User: The target is the catalytic domain of a resolvase/invertase-type recombinase from Labedella, and the binder is a nanobody.

Target: MAIMGYARAVGRGDALEKQIAALEAAGIDDLFVDKLGAGREGFPALTECLTSLDAGDVLTVTDIESLPRGVPALVGVIRQVRARGAHFRELSGRYDTTTARGAAFFQWIDALEQRLE

Starting nanobody: EVQLVESGGGLVQPGGSLRLSCAASGRFSGIYRMGWYRQAPGKGRELVAGIIVGVGSIGYADSVKGRFTISRDNAKNTLYLQMNSLRPEDTAVYYCAFNFFTEHRVRRNEWQYWGQGTLVTVSS

Computed backbone of the complex, before any changes:
């Protein structure tokens, strides 16, 4: 099981630095960072992170808002995590598919996608 | 590139103090971390104290909390480790380490640049 941290510049001054510090303090194994402006050519570090996930690994963010904006983009990311047998966790504990209670998050994401149609 | 040169190691009695310095030179910008590692004979390297430059986040190993203080002189690009109340188990080679946070994968405990180390011996 590897704990994969993801951080993304969101346009605030030290917001990226604070994400990195929190992820490092949480004891992640690998950190993937997308800088401000990455969205113009996609999210290369996020793409690398997702393709590196093995079954049982955990994609970890400080806040779900670190993932690409918009429900279709978010659903796409979380579905990739699930398809690879991996988990998703927000450091706050609000979303954590590694727990029995939190595993329902994947079902909740499927319901959100259905509403987009 | 980044170059790191440690100094300040030596022989000290238990209960004594030493201050280690790490002079960093080269071109570096953006978000980076610096830290002190130590390696006792027959053991692996362990992180002693670390700082993320820019945010000022500081962390210590439990074994040194309250006794060691990490600090940085921004004008001189020098990292310090003030070691107080030294114990024989603090005997080790102390290394300065440096790592950039880039748009790439950065592994825990994988550091790009290391100093040569400075020996600290705590003995009667």
């Amino acid at each position: 099981m590897a704990i994969m941290g993801y951080a993304r510049a969101v346009g605030r001054g030290d917001a990226l630095e604070k994400q990195i510090a929190a992820l490092e303090a949480a004891g992640i194994d690998d950190l993937f960072v997308d800088k401000l402006g990455a969205g113009r050519e996609g999210f290369p570090a996020l793409t690398e992170c997702l393709t590196s996930l093995d079954a049982g690994d955990v994609l970890t963010v400080t806040d779900i808002e670190s993932l690409p904006r918009g429900v279709p983009a978010l659903v796409g990311v979380i579905r990739q995590v699930r398809a690879r047998g991996a988990h998703f966790r927000e450091l706050s504990g609000r979303y954590d598919t590694t727990t029995a209670r939190g595993a329902a998050f994947f079902q909740w994401i499927d319901a959100l996608e259905q509403r987009l149609e | 590139e980044v170059q790191l040169v440690e100094s300040g190691g030596g022989l000290v009695q238990p209960g004594g103090s030493l201050r280690l310095s790490c002079a960093a030179s080269g071109r570096f910008s953006g978000i980076y971390r610096m830290g002190w590692y130590r390696q006792a004979p027959g053991k692996g390297r362990e992180l002693v104290a670390g700082i993320i430059v820019g945010v000022g986040s500081i962390g210590y190993a439990d074994s040194v909390k309250g006794r060691f203080t990490i600090s940085r002189d921004n004008a001189k690009n020098t990292l310090y480790l003030q070691m107080n109340s030294l114990r024989p188990e603090d005997t080790a080679v102390y290394y300065c380490a440096f790592n950039f946070f880039t748009e790439h994968r950065v592994r825990r405990n994988e550091w790009q640049y290391w100093g040569q180390g400075t020996l600290v011996t705590v003995s009667s």

How does the starting design sit?

Advisor: Every structure and outcome here is a prediction, with no affinity measurements behind it. Numbering runs sequentially along each chain, without an antibody scheme.

The binder's CDR3 lies along a target strand, with backbone hydrogen bonds from Val106 to target Leu31 and Arg108 to target Asp29. Its Arg105 and Arg107 form salt bridges with target Asp30. Binder Ile31, Ile52, Val55 and Phe101 cover the target helix running through Leu16 to Glu24, and binder Arg33 pairs with that glutamate.

User: What does F101H do?

Advisor: Predicted affinity rises sharply, and this mutant becomes the working design. In CDR3, Phe101 lay against target Ile20, Glu24 and Leu31, whereas histidine makes no lasting contact. The nanobody shifts: its Ile31 leaves the helix for target Val33, and its Val55 settles against target Leu16 and Ile20. The smaller, more polar ring may help by allowing this new seating.

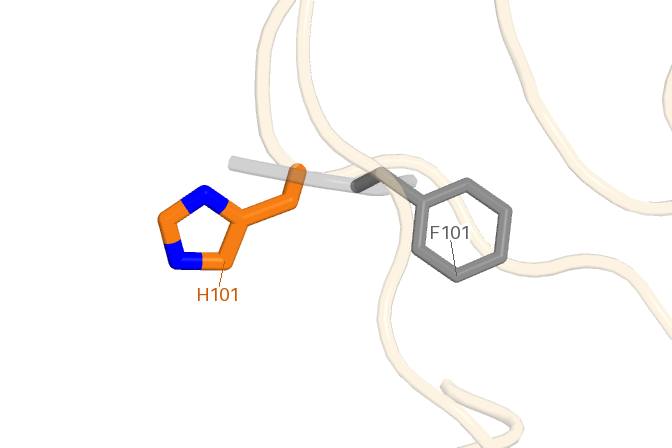
F101H, with the old binder overlaid on the new pose, the old side chain gray and the new orange; target residues, blue in close-ups, are too distant to appear here. Each close-up shows one of several predicted models, with close polar atoms joined by dashes; a bond that most other predictions lack is treated as absent in the text.

User: And H104Y, in the same loop?

Advisor: Predicted affinity holds level, so His104 stays. Both residues touch target Pro44 and Ala45 and share a backbone hydrogen bond with target Val33. Elsewhere, binder Gly54 gains a backbone hydrogen bond to target Lys35, while binder Val55 loses target Leu16.

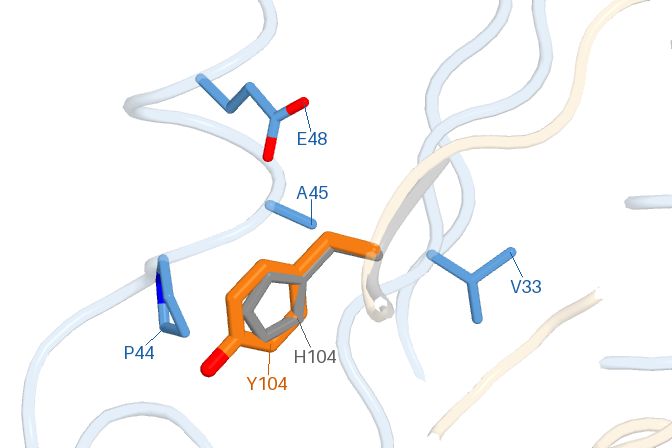
H104Y beside target Val33, Pro44, Ala45 and Glu48.

User: What about R33E, G54I, V55L and E103G together?

Advisor: Predicted affinity falls steeply, and the mutant cannot be placed reliably. In CDR1, Arg33 paired with target Glu24, which a glutamate could repel. In CDR2, Gly54 grazed target Lys35 and Val55 fitted against target Leu16 and Ile20, so larger residues might crowd the interface. Glu103 had no regular partner. No single mutation can be blamed.

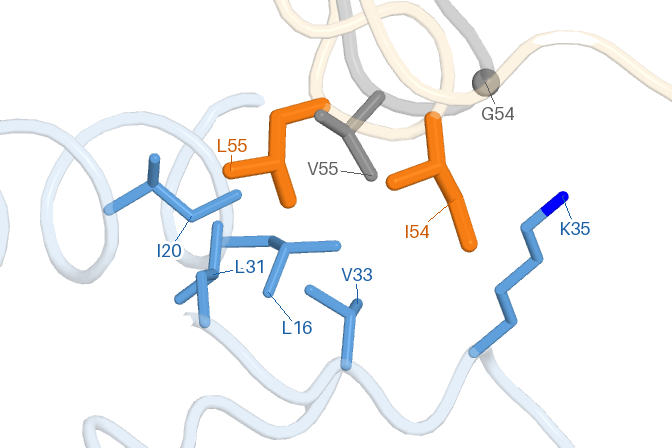
V55L and G54I overlaid on the earlier pose, near target Leu16, Ile20, Leu31, Val33 and Lys35.

User: How does T102D fare?

Advisor: It brings a large fall in predicted affinity. The CDR3 threonine rested against target Glu48 and hydrogen-bonded to it; aspartate only brushes target Val33 and Lys35. Replacing a hydroxyl with a negative charge probably turns that attraction into repulsion.

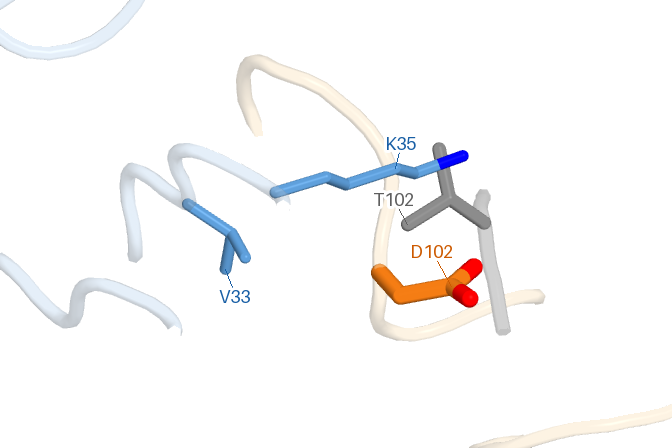
T102D near target Val33 and Lys35, with the old binder overlaid on the new pose.

User: Suppose CDR3 takes T102L, R105K, R107S and R108W.

Advisor: Predicted affinity falls a long way, leaving no dependable pose. Leucine cannot reproduce Thr102's hydrogen bond to target Glu48, and serine cannot keep Arg107's salt bridge to target Asp30. Lysine retains the charge Arg105 offered Asp30 but changes its geometry, while tryptophan brings a bulky ring toward target Gly27 and Asp29. Any of these could contribute.

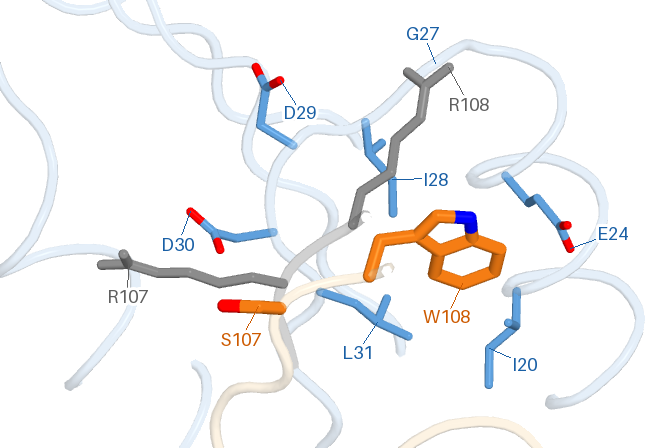
R108W and R107S near target Ile20, Glu24 and Gly27 through Leu31.

User: What happens with G30N in CDR1?

Advisor: Predicted affinity falls heavily, and the placement becomes uncertain. Binder Gly30 only skimmed target Lys35, so contacts explain little. The loop may need a backbone shape that glycine adopts more easily.

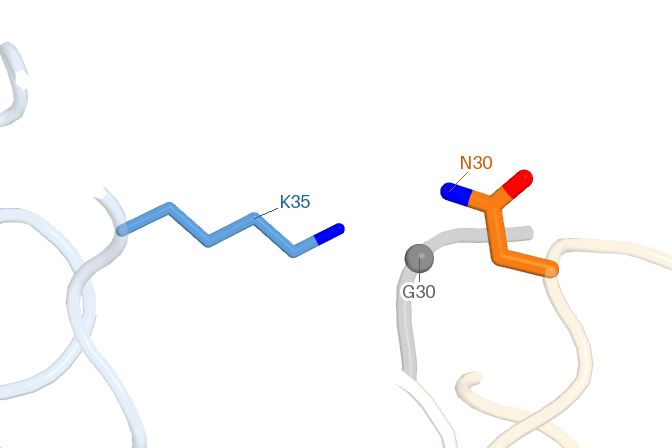
G30N overlaid on the earlier pose, near target Lys35.

User: And G54L by itself?

Advisor: Again the fall in predicted affinity is large, with no trustworthy pose. This CDR2 glycine also had just a faint contact with target Lys35. Leucine might strain the turn or disturb the seating, but the contacts do not settle it.

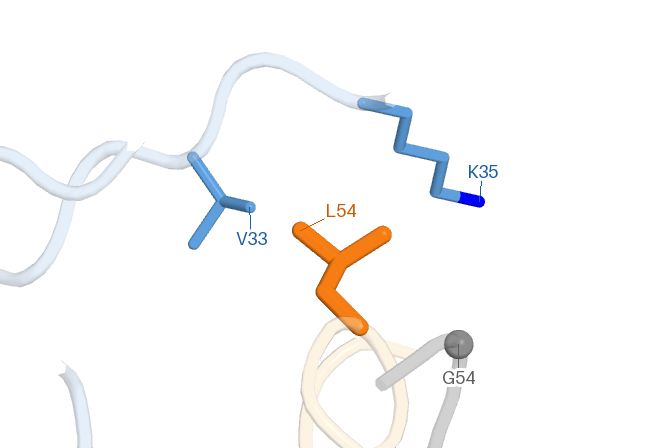
G54L overlaid on the earlier pose, near target Val33 and Lys35.

User: What does V55P do next door?

Advisor: Predicted affinity falls. Proline touches target Leu16 and Ile20 just as valine did, so the contacts give no reason. Its ring restricts the backbone and removes an amide hydrogen, which may suit CDR2 less well.

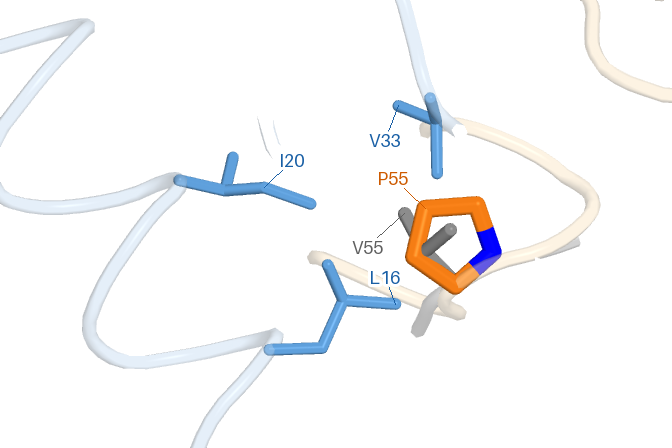
V55P against target Leu16, Ile20 and Val33.

User: How about G56R, I58K, R105Y and R108I?

Advisor: This combination sends predicted affinity far down, without a credible pose. In CDR2, Gly56 scarcely reached target Glu17 and Ile58 had no consistent contact. In CDR3, tyrosine removes Arg105's salt bridge to target Asp30, and isoleucine offers no polar side chain toward target Gly27. Those losses are plausible causes, though neither is isolated.

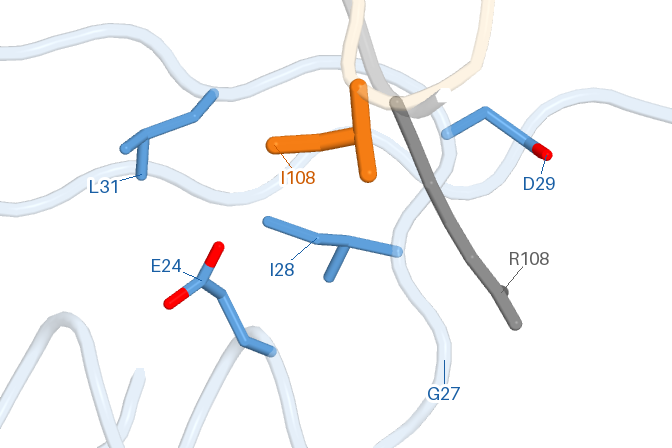
R108I near target Glu24, Gly27, Ile28, Asp29 and Leu31.

User: What comes of I52L, G54W, S57N and T102P?

Advisor: Predicted affinity falls, despite some new contacts. The pose shifts, putting binder Leu52 against target Glu24 and Trp54 against target Glu17 and Ile20, while Asn57 loses serine's faint touch on that helix. Pro102 gives up the hydrogen bond to target Glu48, although binder His104 gains one. The binder's Arg33 salt bridge and Ile31 contact with target Val33 also go. Tryptophan can evidently fit at 54 in this setting, but the new arrangement seems not to repay the losses.

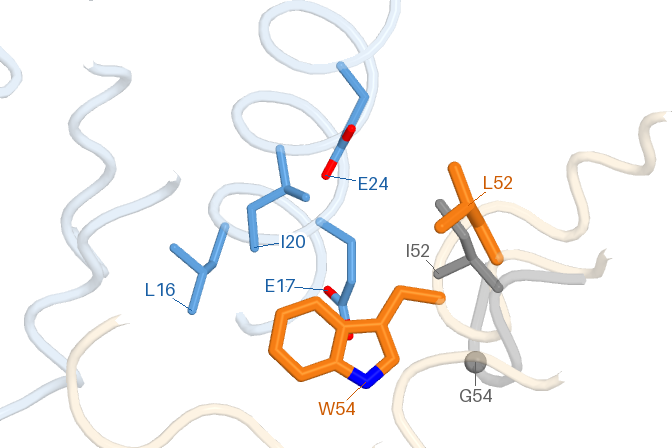
G54W and I52L near target Leu16, Glu17, Ile20 and Glu24, with the old binder overlaid on the new pose.

User: And I52R, G54D, I58M and R105K?

Advisor: The mutant falls far in predicted affinity and has no well-defined position. Ile52 and Gly54 made only light contacts, and Ile58 none that persisted. New charges in CDR2 could be awkward near target Ile20 and Leu31, or lysine could serve target Asp30 and Phe32 less well than Arg105. The effects cannot be separated.

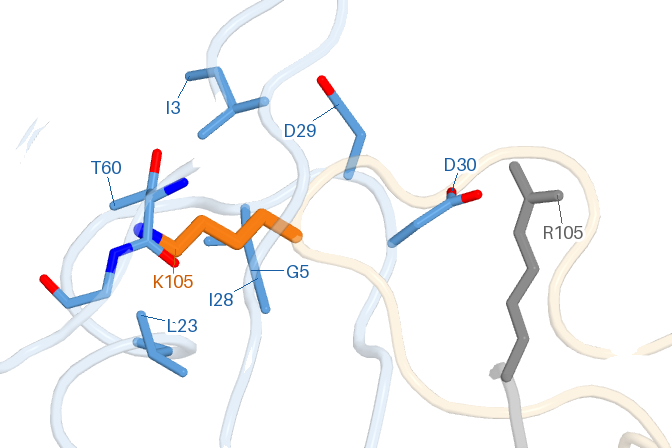
R105K overlaid on the earlier pose, with target residues including Ile28, Asp29 and Asp30.

User: What about I31M, G56N, H104N and R108T?

Advisor: Predicted affinity rises, making this the working design. Binder Met31 keeps the contact with target Val33, and Asn56, like glycine, only grazes target Glu17. Asn104 retains the backbone bond to Val33, lets go of target Pro44 and adds a hydrogen bond to target Glu48. Thr108 keeps the backbone bond to target Asp29, while its other hydrogen bond moves from the backbone of target Gly27 to that of Ile28.

Binder Val55 now also reaches Val33, and Arg33 loses its salt bridge. Short polar side chains may fit this surface neatly, but credit belongs to the set.

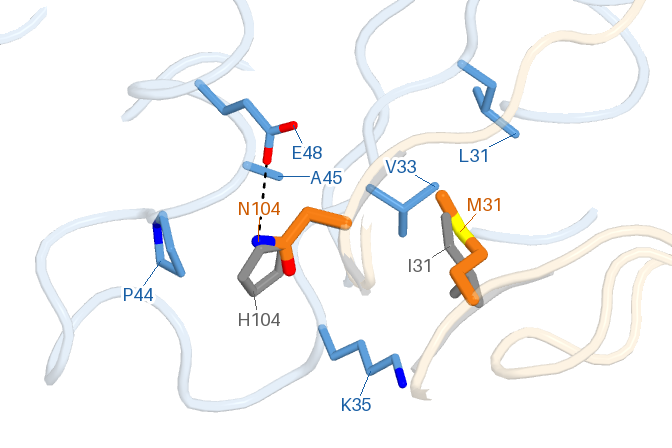
H104N and I31M with target Leu31, Val33, Lys35, Pro44, Ala45 and Glu48.

User: From there, what does N104D do?

Advisor: Predicted affinity falls sharply, and no reliable pose remains. Asparagine's amide can donate a hydrogen bond to target Glu48. Aspartate is nearly the same size but cannot donate, and probably repels the glutamate.

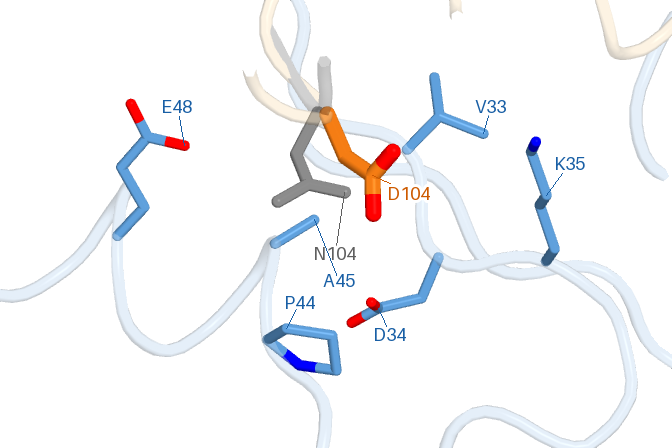
N104D near target Val33, Asp34, Lys35, Pro44, Ala45 and Glu48.

User: How do G54D, R105W, V106K and N109R fare?

Advisor: Together they cause a steep fall in predicted affinity, with the binding position unresolved. Tryptophan removes Arg105's charge from target Asp30, lysine puts a charge where Val106 lay against target Leu31, and arginine replaces Asn109, which hydrogen-bonded to target Asp29. Disrupted strand pairing is plausible, but the loss of Gly54 could also matter.

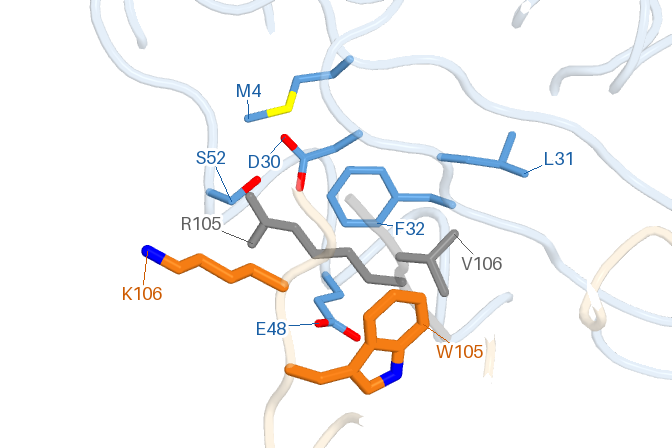
R105W and V106K overlaid on the earlier pose, near target residues including Asp30, Leu31 and Phe32.

User: What about R33I?

Advisor: Predicted affinity falls substantially. Binder Arg33 now only brushes target Glu24, and isoleucine has no stable contact. That small loss hardly explains the outcome; arginine may provide longer-range attraction or support the neighboring loops.

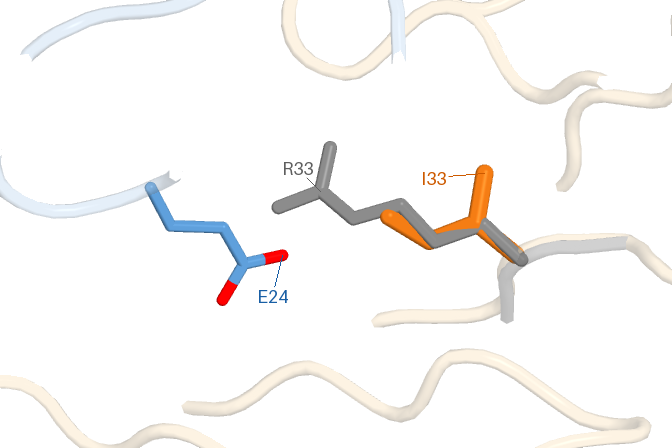
R33I near target Glu24.

User: And N104Y?

Advisor: Predicted affinity is essentially unchanged, and Asn104 stays. Tyrosine keeps the backbone bond to target Val33 and the contact with Ala45, trading the Glu48 hydrogen bond for contact with Pro44. That hydrogen bond therefore appears replaceable.

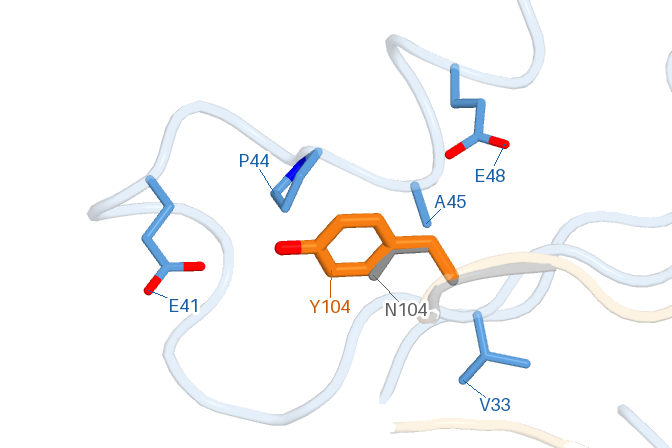
N104Y near target Val33, Glu41, Pro44, Ala45 and Glu48.

User: What happens with G54T, V55T, S57R and T102E?

Advisor: A large fall in predicted affinity follows, with no convincing placement. Threonine makes position 55 more polar against target Leu16, Ile20 and Val33, and Glu102 brings negative charge toward target Glu48. The lightly contacting Gly54 and Ser57 also grow. Each change could carry part of the cost.

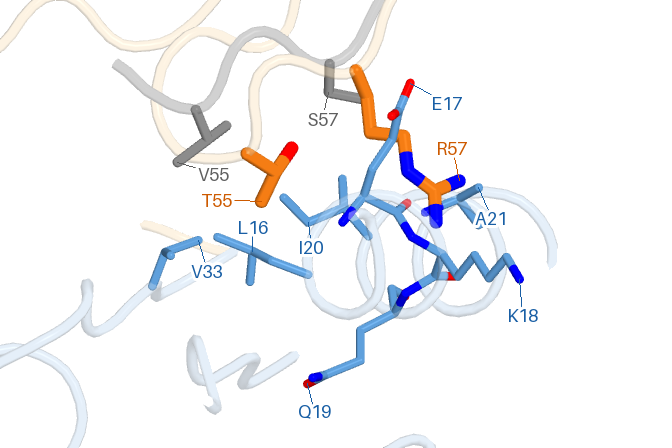
S57R and V55T overlaid on the earlier pose, near target Leu16 through Ala21 and Val33.

User: What if H101F restores the phenylalanine?

Advisor: Predicted affinity falls sharply. Where histidine had no lasting contact, Phe101 meets target Ile20 and Val33 and makes a backbone hydrogen bond to target Lys35. The pose shifts, and binder Arg33 gains salt bridges to target Glu17 and Glu24. However, binder Met31 loses Val33, and Val55 loses both Ile20 and Val33. Phenylalanine seems to compete with them for this hydrophobic patch.

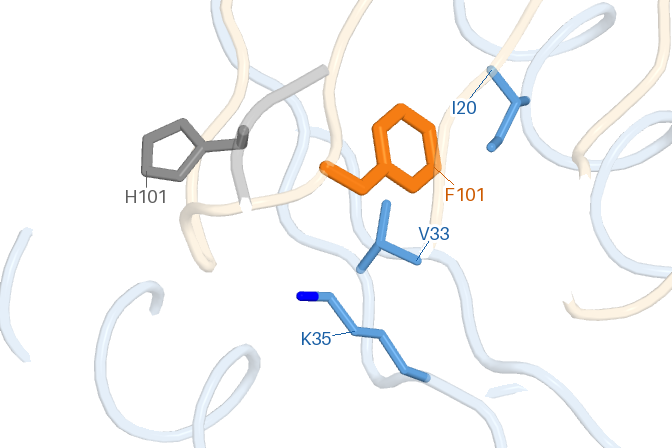
H101F near target Ile20, Val33 and Lys35, with the old binder overlaid on the new pose.

User: Which design is best overall, and what does this target want?

Advisor: The best carries I31M, G56N, F101H, H104N and R108T. Its predicted affinity is far above the start's, with moderate confidence in the modelled interface.

Final nanobody: EVQLVESGGGLVQPGGSLRLSCAASGRFSGMYRMGWYRQAPGKGRELVAGIIVGVNSIGYADSVKGRFTISRDNAKNTLYLQMNSLRPEDTAVYYCAFNFHTENRVRTNEWQYWGQGTLVTVSS

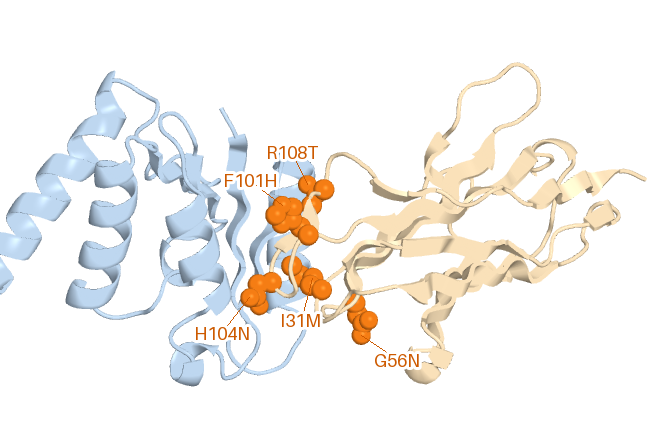
The final complex, with the target pale blue, the binder pale orange and changed side chains as orange spheres.

The predictions favor a CDR3 paired with the target's strand through the backbones of binder residues 104, 106 and 108. Along it, they favor Arg105 and Arg107 facing target Asp30, hydrophobic Val106 against Leu31, and polar Thr108 and Asn109 beside Ile28 and Asp29, though these side chains are never varied alone. Near target Glu48, they favor threonine at 102 and a neutral residue such as asparagine or tyrosine at 104.

The target's Leu16, Ile20 and Val33 patch suits nonpolar binder residues, here Val55 and Met31, with histidine at 101 apparently leaving them room. The predictions also favor keeping binder Gly30, Arg33 and Gly54 despite their sparse contacts, and avoiding aspartate at 102 or 104, proline at 55 and phenylalanine at 101.